An arginine near the C-terminus stands out in this site on a bacterial DUF2442 domain-containing protein. The starting antibody Fv meets its charge with acidic side chains and flanks it with aliphatic ones.

Target sequence: MNTLISAEAKAQEVKITNEDLIVTLIDSREIKIPLVWFPKLFHATKAQRKKFRFIGNGIGIHWPSIDEDLSVPALLRI

Starting design: VH: QVQLVQSGAEVKKPGSSVKVSCKASGGTFSRLIISWVRQAPGQGLEYLGEVAVFAGIANYNKKFKGRVTITADKSTSTAYMELSSLRSEDTAVYYCARDDPGKSFSDFYIDYWGQGTMVTVSS VL: DVVMTQSPLSLPVTLGQPASISCRSSQSFQYSFQKKLFNWFQQRPGQSPRRLIYKVSNRYSGVPDRFSGSGSGTDFTLKISRVEAEDVGVYYCMQGFLLPLTFGQGTKLEIK

Modelled complex:
């Protein structure tokens, strides 16, 4: 359970709805987190939310236009 | 005004269990991650695990092999850590510590510590 | 687990002189999102640990400006520009990037 979190915690897909940040891991698990917990993403435009890139083969997600960086392993803590 | 207040010192026999409480005040309890860290006499800091209060999701250090249970009670703003099958090596001061990311859950760092709870395991 | 290795483990310092504490991680924290999760704590004699530095280099409110942090990759440093008597204690680095959270062994700072 928790042992797999760090070794397998790489993102392959990100979706942002009006309510949630949804991160799909390379093993197909989904992490769904309330978007309000990420104020930079919550207040961003749809265009800004779509402009992201994966870093370190998916261990990080970066949104350049809003300067938001997320650690994918750290997201599994919530 | 932020404060973490832990339950008092305990003396336990090997094979028993101990449950330490950590009452949080100041801030919004439901947004916190409460971590538990111990320090054996004269030794460094060792992470046991944590609970993300909102979802009730706990993460544990595998070193403890299922001996640790960490929970949170939103109604009393109190987190608990229970360590079972106590051994003499478990003699330590047990701290709770909080992570309140404030503006974003992308910024995890421990900002406040409890006063510590001494747990002594002896025959 | 990420291993955090501090040096020195014992640091006697003359009052008013600088001090430097090294923390080396077994994994590289080269990206900004990783470095955000690197912290320093101070534990004075007989007290709980207390917050000192977050995100490698940011002082918490109430931490004197004589404390500074720096680093990237595997190597991180805490510096005290002029040691005061109140700085006596044990200093710990911590990483929060990968669970379990791990601490350095601690560096005991003493006035000689």
């Amino acid at each position: 359970m928790n042992t797999l979190i760090s070794a397998e915690a790489k993102a392959q897909e990100v979706k942002i709805t009006n309510e949630d940040l949804i991160v799909t891991l390379i093993d197909s698990r989904e992490i769904k987190i309330p978007l309000v917990w990420f104020p930079k993403l919550f207040h961003a435009t749809k265009a800004q939310r779509k402009k992201f890139r994966f870093i370190g083969n998916g261990i990080g997600i970066h949104w350049p236009s809003i300067d938001e960086d997320l650690s994918v392993p750290a997201l599994l803590r919530i | 005004q932020v404060q973490l207040v832990q339950s008092g010192a305990e003396v336990k026999k090997p094979g028993s269990s101990v449950k330490v409480s950590c009452k949080a005040s100041g801030g919004t309890f439901s947004r916190l991650i409460i971590s538990w860290v111990r320090q054996a006499p004269g030794q460094g800091l060792e992470y046991l695990g944590e609970v993300a209060v909102f979802a009730g999701i706990a993460n544990y250090n595998k070193k403890f092999k299922g001996r640790v249970t960490i929970t949170a009670d939103k109604s009393t703003s109190t987190a608990y850590m229970e360590l079972s099958s106590l051994r003499s090596e478990d003699t330590a001061v047990y701290y709770c510590a909080r992570d309140d990311p404030g503006k974003s859950f992308s910024d995890f760092y421990i900002d406040y510590w409890g006063q510590g709870t001494m747990v002594t395991v002896s025959s | 687990d990420v291993v955090m290795t501090q040096s020195p483990l014992s640091l006697p310092v003359t009052l008013g002189q600088p001090a430097s504490i090294s923390c080396r991680s077994s994994q590289s924290f080269q990206y900004s999102f990783q470095k955000k999760l690197f912290n320093w704590f101070q534990q004075r004699p007989g007290q709980s640990p207390r917050r000192l530095i977050y995100k490698v280099s940011n002082r918490y409110s109430g931490v004197p400006d004589r404390f500074s942090g720096s680093g990237s990759g595997t190597d991180f440093t805490l510096k005290i520009s002029r040691v005061e008597a109140e700085d006596v204690g044990v200093y710990y680095c911590m990483q929060g990037f990968l669970l379990p959270l791990t601490f350095g062994q601690g560096t005991k700072l003493e006035i000689k």

All structures and binding outcomes here are computational predictions, and none has been measured. Numbering runs sequentially along each chain. HC and LC mark the binder's heavy and light chains, and unprefixed residues are the target's. Each trial modifies the running best and is compared with it, and substitutions carry forward only where stated.

Trial 1 makes HC K103→E + LC L101→Y. The lysine grazes W37 and P39, and the leucine just reaches R77. Computed binding goes down. The tyrosine hydrogen-bonds to R77, but packing elsewhere on I78, L70 and S6 disappears, which may outweigh the gain.

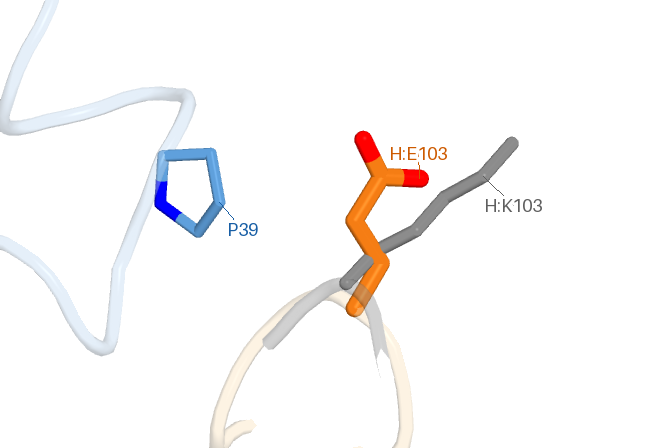
HC K103→E near P39, with the old side chain gray, the new one orange and the target's residues blue. Each close-up shows one of several predicted models, with close polar atoms joined by dashes; the description keeps to bonds found in a majority of the models.

Trial 2 combines HC N59→S + HC S106→Y + LC F33→W. The asparagine skirts I5, L76 and R77, the serine hydrogen-bonds to E68, and the phenylalanine covers I55, I59, G60 and D69 through S71. The modelled interaction gets much weaker. No reliable pose emerges, possibly because the larger rings do not fit.

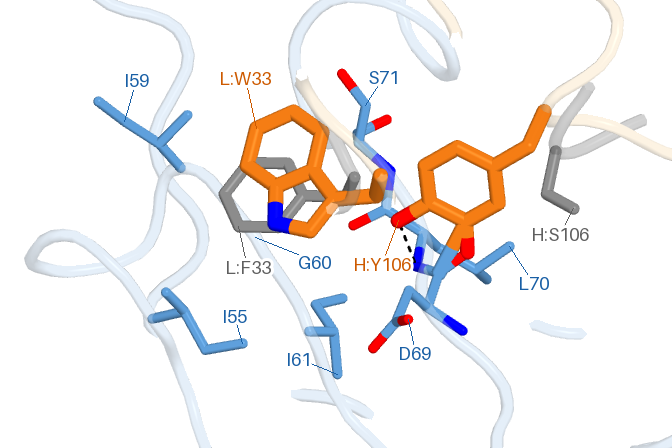
LC F33→W + HC S106→Y, with I55, I59, G60 and D69 through S71.

In trial 3, HC F105→Y + LC G96→S alters a phenylalanine that lies against W37, F38 and I78, backbone-bonded to W37, and a glycine bordering R77. Computed binding goes up, and both substitutions are kept. The new residues make the same contacts as the old, leaving the gain unexplained.

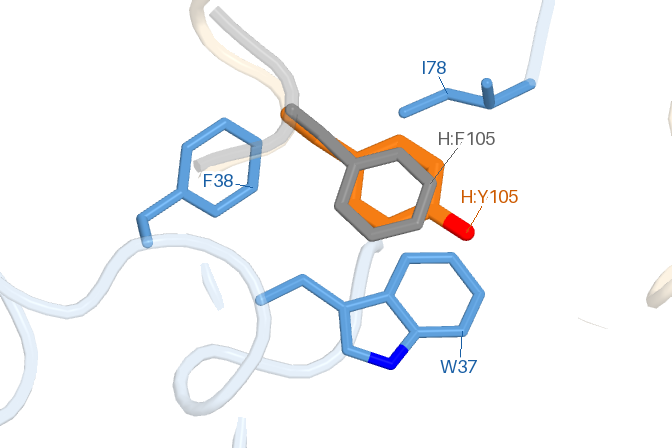
HC F105→Y beside W37, F38 and I78.

Trial 4, HC F54→V + LC F33→L, replaces the rings resting on W37 and on the strands around G60, respectively. Computed binding falls sharply. Valine still meets W37, but leucine loses I59, D69 and L70, suggesting that the strand surface needs a broad, flat partner.

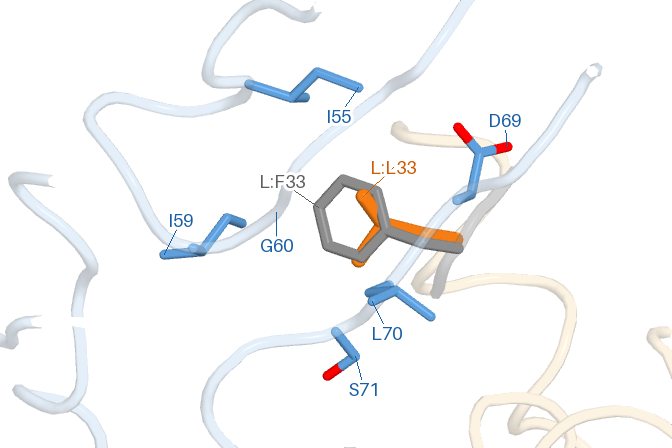
LC F33→L with I55, I59, G60 and D69 through S71.

Trial 5 introduces HC I33→Q + HC K103→Y + LC Y31→W. The isoleucine contacts R77 and I78, the lysine brushes W37 and P39, and the tyrosine lies on I55 and G56. The result is a far weaker modelled interaction. Without a dependable pose, the cause cannot be assigned.

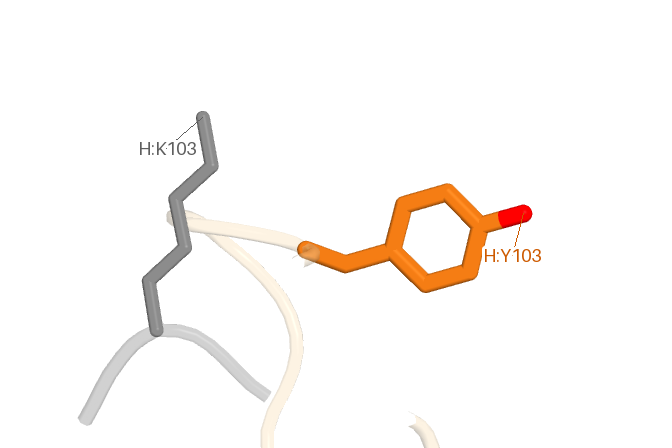
HC K103→Y, overlaid on the earlier design's pose, with no target residue near enough to draw.

Trial 6 makes HC D99→I + HC K103→D, exchanging an aspartate salt-bridged to R77 and the lysine near W37 and P39. Computed binding drops steeply. Both new residues touch the target only lightly. Despite new contacts elsewhere, the salt bridge, the HC Y105 backbone bond to W37 and the HC S106 bond to E68 all vanish, and their combined loss is the likely cost.

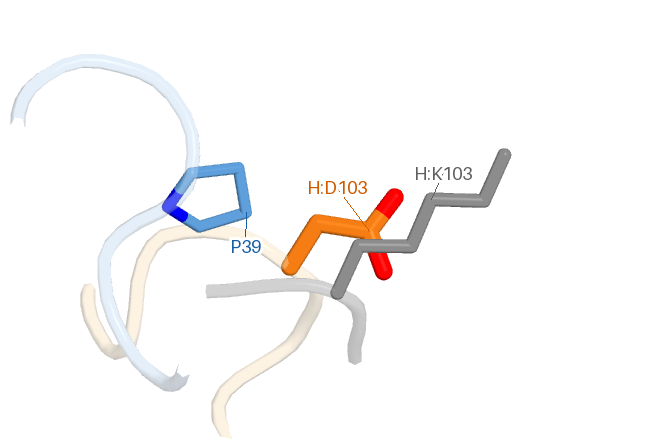
HC K103→D near P39.

Trial 7 tests HC A55→S + HC I57→R + HC Y105→F. The first two positions graze I78, while the tyrosine engages W37, F38 and I78. Computed binding is essentially unchanged, so the running best stands. Arginine hydrogen-bonds to the I78 backbone, and phenylalanine preserves the tyrosine's contacts, which apparently do not require the hydroxyl.

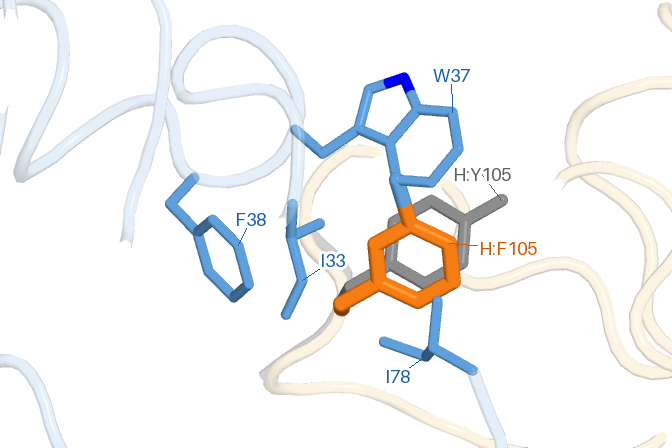
HC Y105→F with the target's I33, W37, F38 and I78.

In trial 8, LC S32→R + LC F33→T replaces a serine hydrogen-bonded to D69 and the ring spanning the strands. The modelled interaction weakens greatly. Arginine forms salt bridges with D67 and D69, but threonine misses I55 and I59. Charge pairing probably cannot make up for that hydrophobic cover.

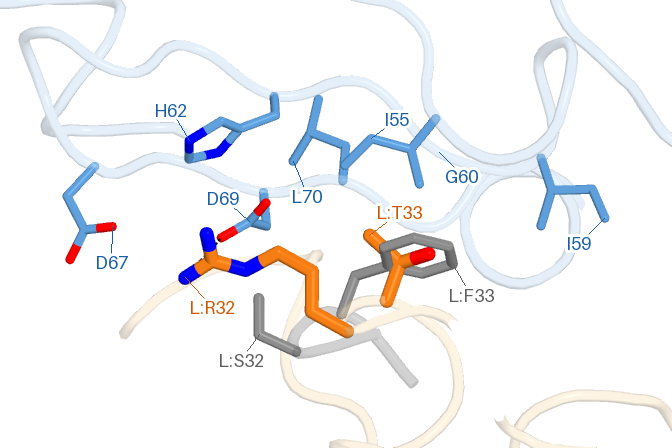
LC S32→R + LC F33→T with I55, I59, H62, D67 and D69.

Trial 9 applies LC S32→D + LC Q34→T + LC L99→D. The serine bonds to D69, the glutamine brushes I59, and the leucine rests against L4 and R77. Computed binding goes down by a wide margin. The pose is uncertain, though repulsion from D69 and the loss of leucine's nonpolar surface are plausible causes.

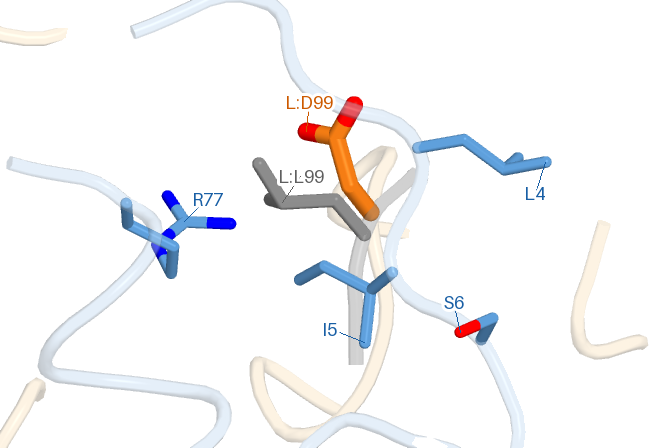
LC L99→D with L4, I5, S6 and R77.

Trial 10 pairs HC I57→W + HC S106→R, at positions that skim I78 and hydrogen-bond to E68, respectively. The modelled interaction gets weaker. Tryptophan hardly reaches L76, while arginine takes over the W37 backbone bond and the W37 and F38 packing from HC Y105. Displacing that aromatic residue seems a poor exchange.

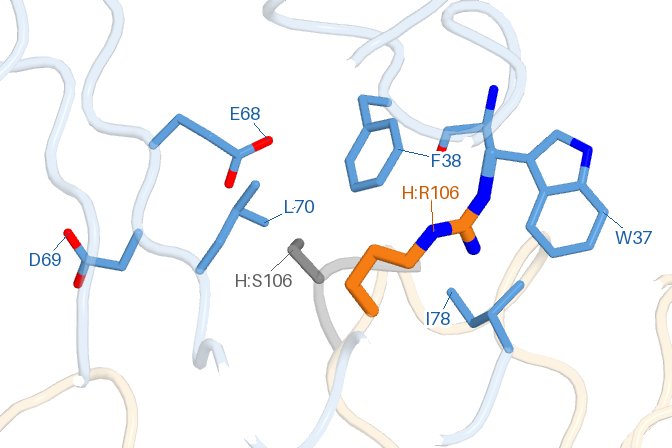
HC S106→R with W37, F38, E68 and I78.

Trial 11, LC L98→W + LC L101→I, changes one leucine lying on P73 and another at the fringe of R77. Computed binding declines. Tryptophan finds no consistent partner, and isoleucine stays marginal. Losing the P73 contact, along with several HC contacts to R77 and I78, may outweigh gains at W37, E68 and L70.

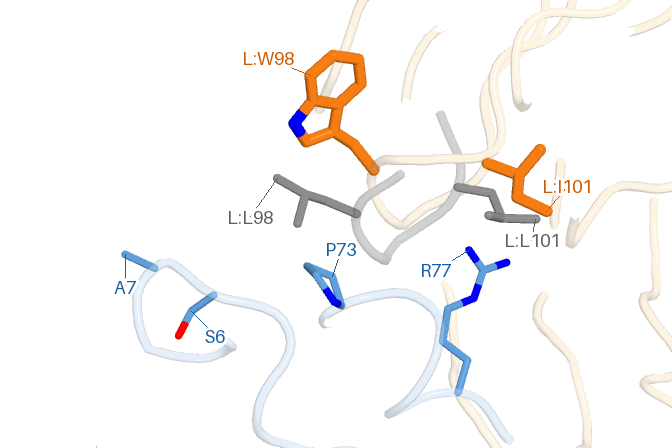
LC L98→W + LC L101→I with S6, A7, P73 and R77.

Trial 12 makes HC N59→S + LC P100→Y. The asparagine lightly touches L76 and R77, and the proline has no persistent target contact. A much weaker modelled interaction follows. The binder docks differently, with serine on W37 and tyrosine on R77, perhaps because the proline was holding its loop in shape.

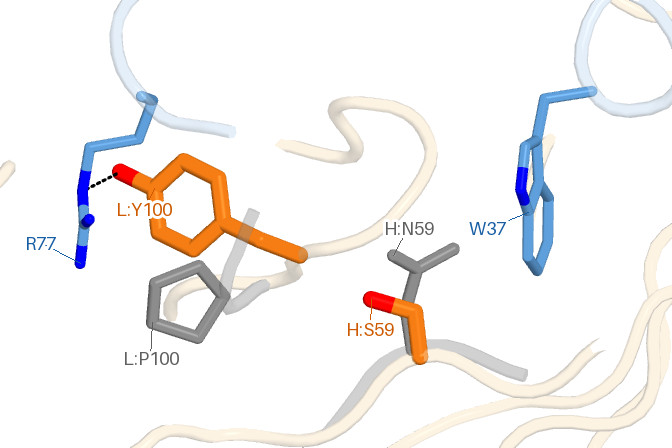
HC N59→S + LC P100→Y with W37 and R77, the old binder overlaid on the new pose.

In trial 13, HC A58→L + LC Y60→F changes the second CDR of each chain, at residues that do not regularly touch the target. The modelled interaction gets stronger, and both substitutions join the running best. Leucine grazes M1, N2 and T3, while phenylalanine stays out of contact. Such slight contacts do not clearly explain the gain.

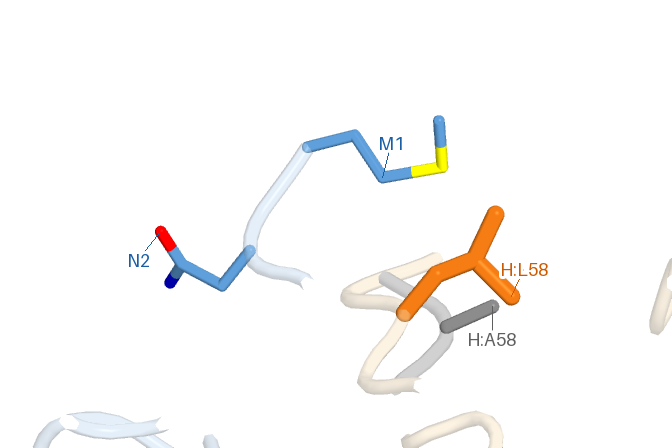
HC A58→L near M1 and N2.

Trial 14 tests HC F54→P + HC Y105→F. Both original rings lie against W37, and the tyrosine also meets F38 and I78. Computed binding holds about level, and neither substitution is kept. Both positions retain their contacts, suggesting that HC position 54 need not be aromatic.

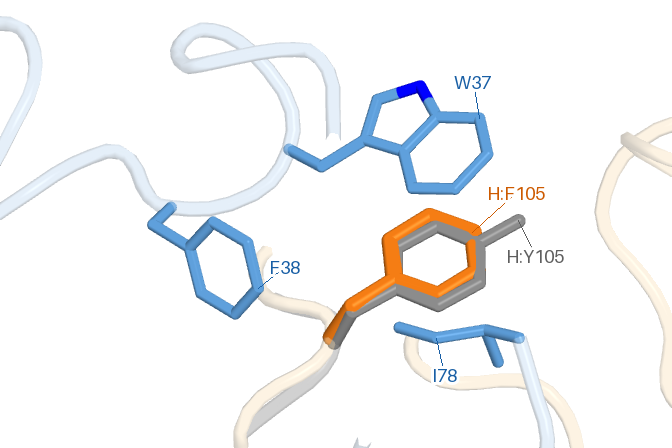
HC Y105→F beside W37, F38 and I78.

Trial 15 combines HC F108→Q + LC S32→Y + LC L99→K. The phenylalanine covers A74, R77 and I78, the serine bonds to D69, and the leucine contacts I5 and R77. Computed binding plunges. No trustworthy pose results, but removing hydrophobic groups around R77 while adding positive charge is probably unfavorable.

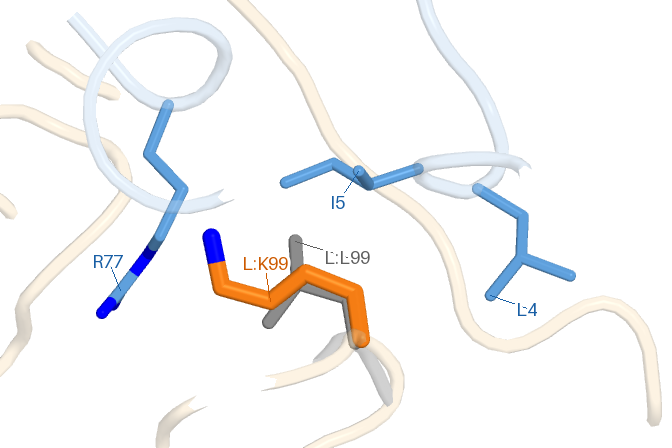
LC L99→K with L4, I5 and R77, overlaid on the earlier design's pose.

Trial 16, HC L58→V + LC L99→W, replaces the leucine skimming M1 through T3 and the one touching I5 and R77. The modelled interaction becomes far weaker. Valine brushes only N2, and tryptophan keeps I5 but leaves R77, which LC L101 now contacts. The bulky ring may fit poorly, although the valine could also contribute.

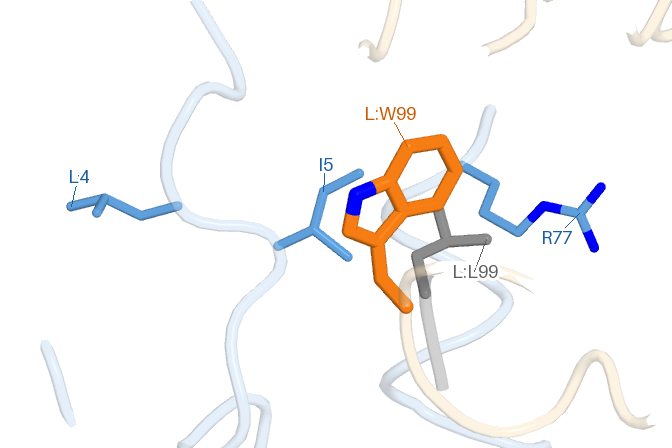
LC L99→W with L4, I5 and R77.

Trial 17 introduces HC F54→E + HC K103→D + LC L37→F. The phenylalanine rests on W37, while the lysine and leucine just reach P39 and S71, respectively. Computed binding rises, and all three substitutions are kept. Glutamate still contacts W37, aspartate remains peripheral, and the new ring settles against S71 and A74. HC S104 also gains P39. This added packing may explain the rise, which comes even though HC D99 loses its R77 salt bridge and HC I33 its packing against R77 and I78.

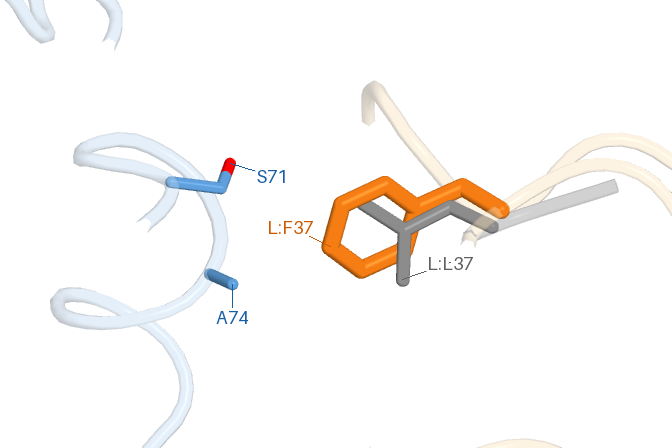
LC L37→F beside S71 and A74.

Trial 18 makes HC E54→R + HC S104→R + LC F97→Y. The glutamate contacts W37, the serine P39, and the phenylalanine I59 and P73. Computed binding goes down. In a shifted pose, HC R54 bonds to the I78 backbone and LC Y97 to E8, while HC R104 has no stable partner. HC Y105 loses W37 and F38, which likely costs more than the new bonds provide.

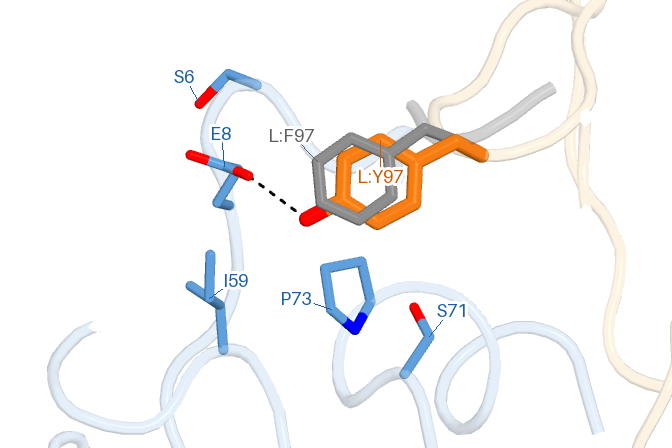
LC F97→Y with S6, E8, I59, S71 and P73.

The overall best design comes from trial 17, with computed binding far above that of the start. It carries HC F54→E + HC A58→L + HC K103→D + HC F105→Y + LC L37→F + LC Y60→F + LC G96→S. These arrived in groups, so none can be credited alone.

Final design: VH: QVQLVQSGAEVKKPGSSVKVSCKASGGTFSRLIISWVRQAPGQGLEYLGEVAVEAGILNYNKKFKGRVTITADKSTSTAYMELSSLRSEDTAVYYCARDDPGDSYSDFYIDYWGQGTMVTVSS VL: DVVMTQSPLSLPVTLGQPASISCRSSQSFQYSFQKKFFNWFQQRPGQSPRRLIYKVSNRFSGVPDRFSGSGSGTDFTLKISRVEAEDVGVYYCMQSFLLPLTFGQGTKLEIK

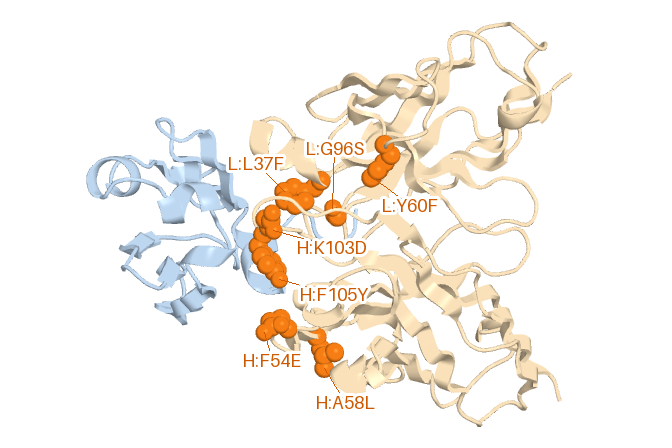
The final complex, with the target pale blue, the binder pale orange and side chains that differ from the start as orange spheres.

For this target, the predictions favor aromatic cover over three neighboring surfaces. At W37 and F38, they favor tyrosine or phenylalanine at HC 105, with its backbone bond intact and a small HC S106 bonding to E68. On the strands, they favor phenylalanine at LC 33, supported by LC Y31 on I55 and LC K36 bonding to the D69 backbone. Around the C-terminal helix, they favor rings at HC 108, LC 37 and LC 97, leucines at LC 98 and LC 99, and the acidic HC E50 paired with R77. HC 54 appears tolerant of varied side chains. The predictions disfavor variants that resize LC F33, put charge or bulk at LC 99, replace LC P100 or pull HC Y105 away from W37, and added polar bonds generally fail to offset lost packing.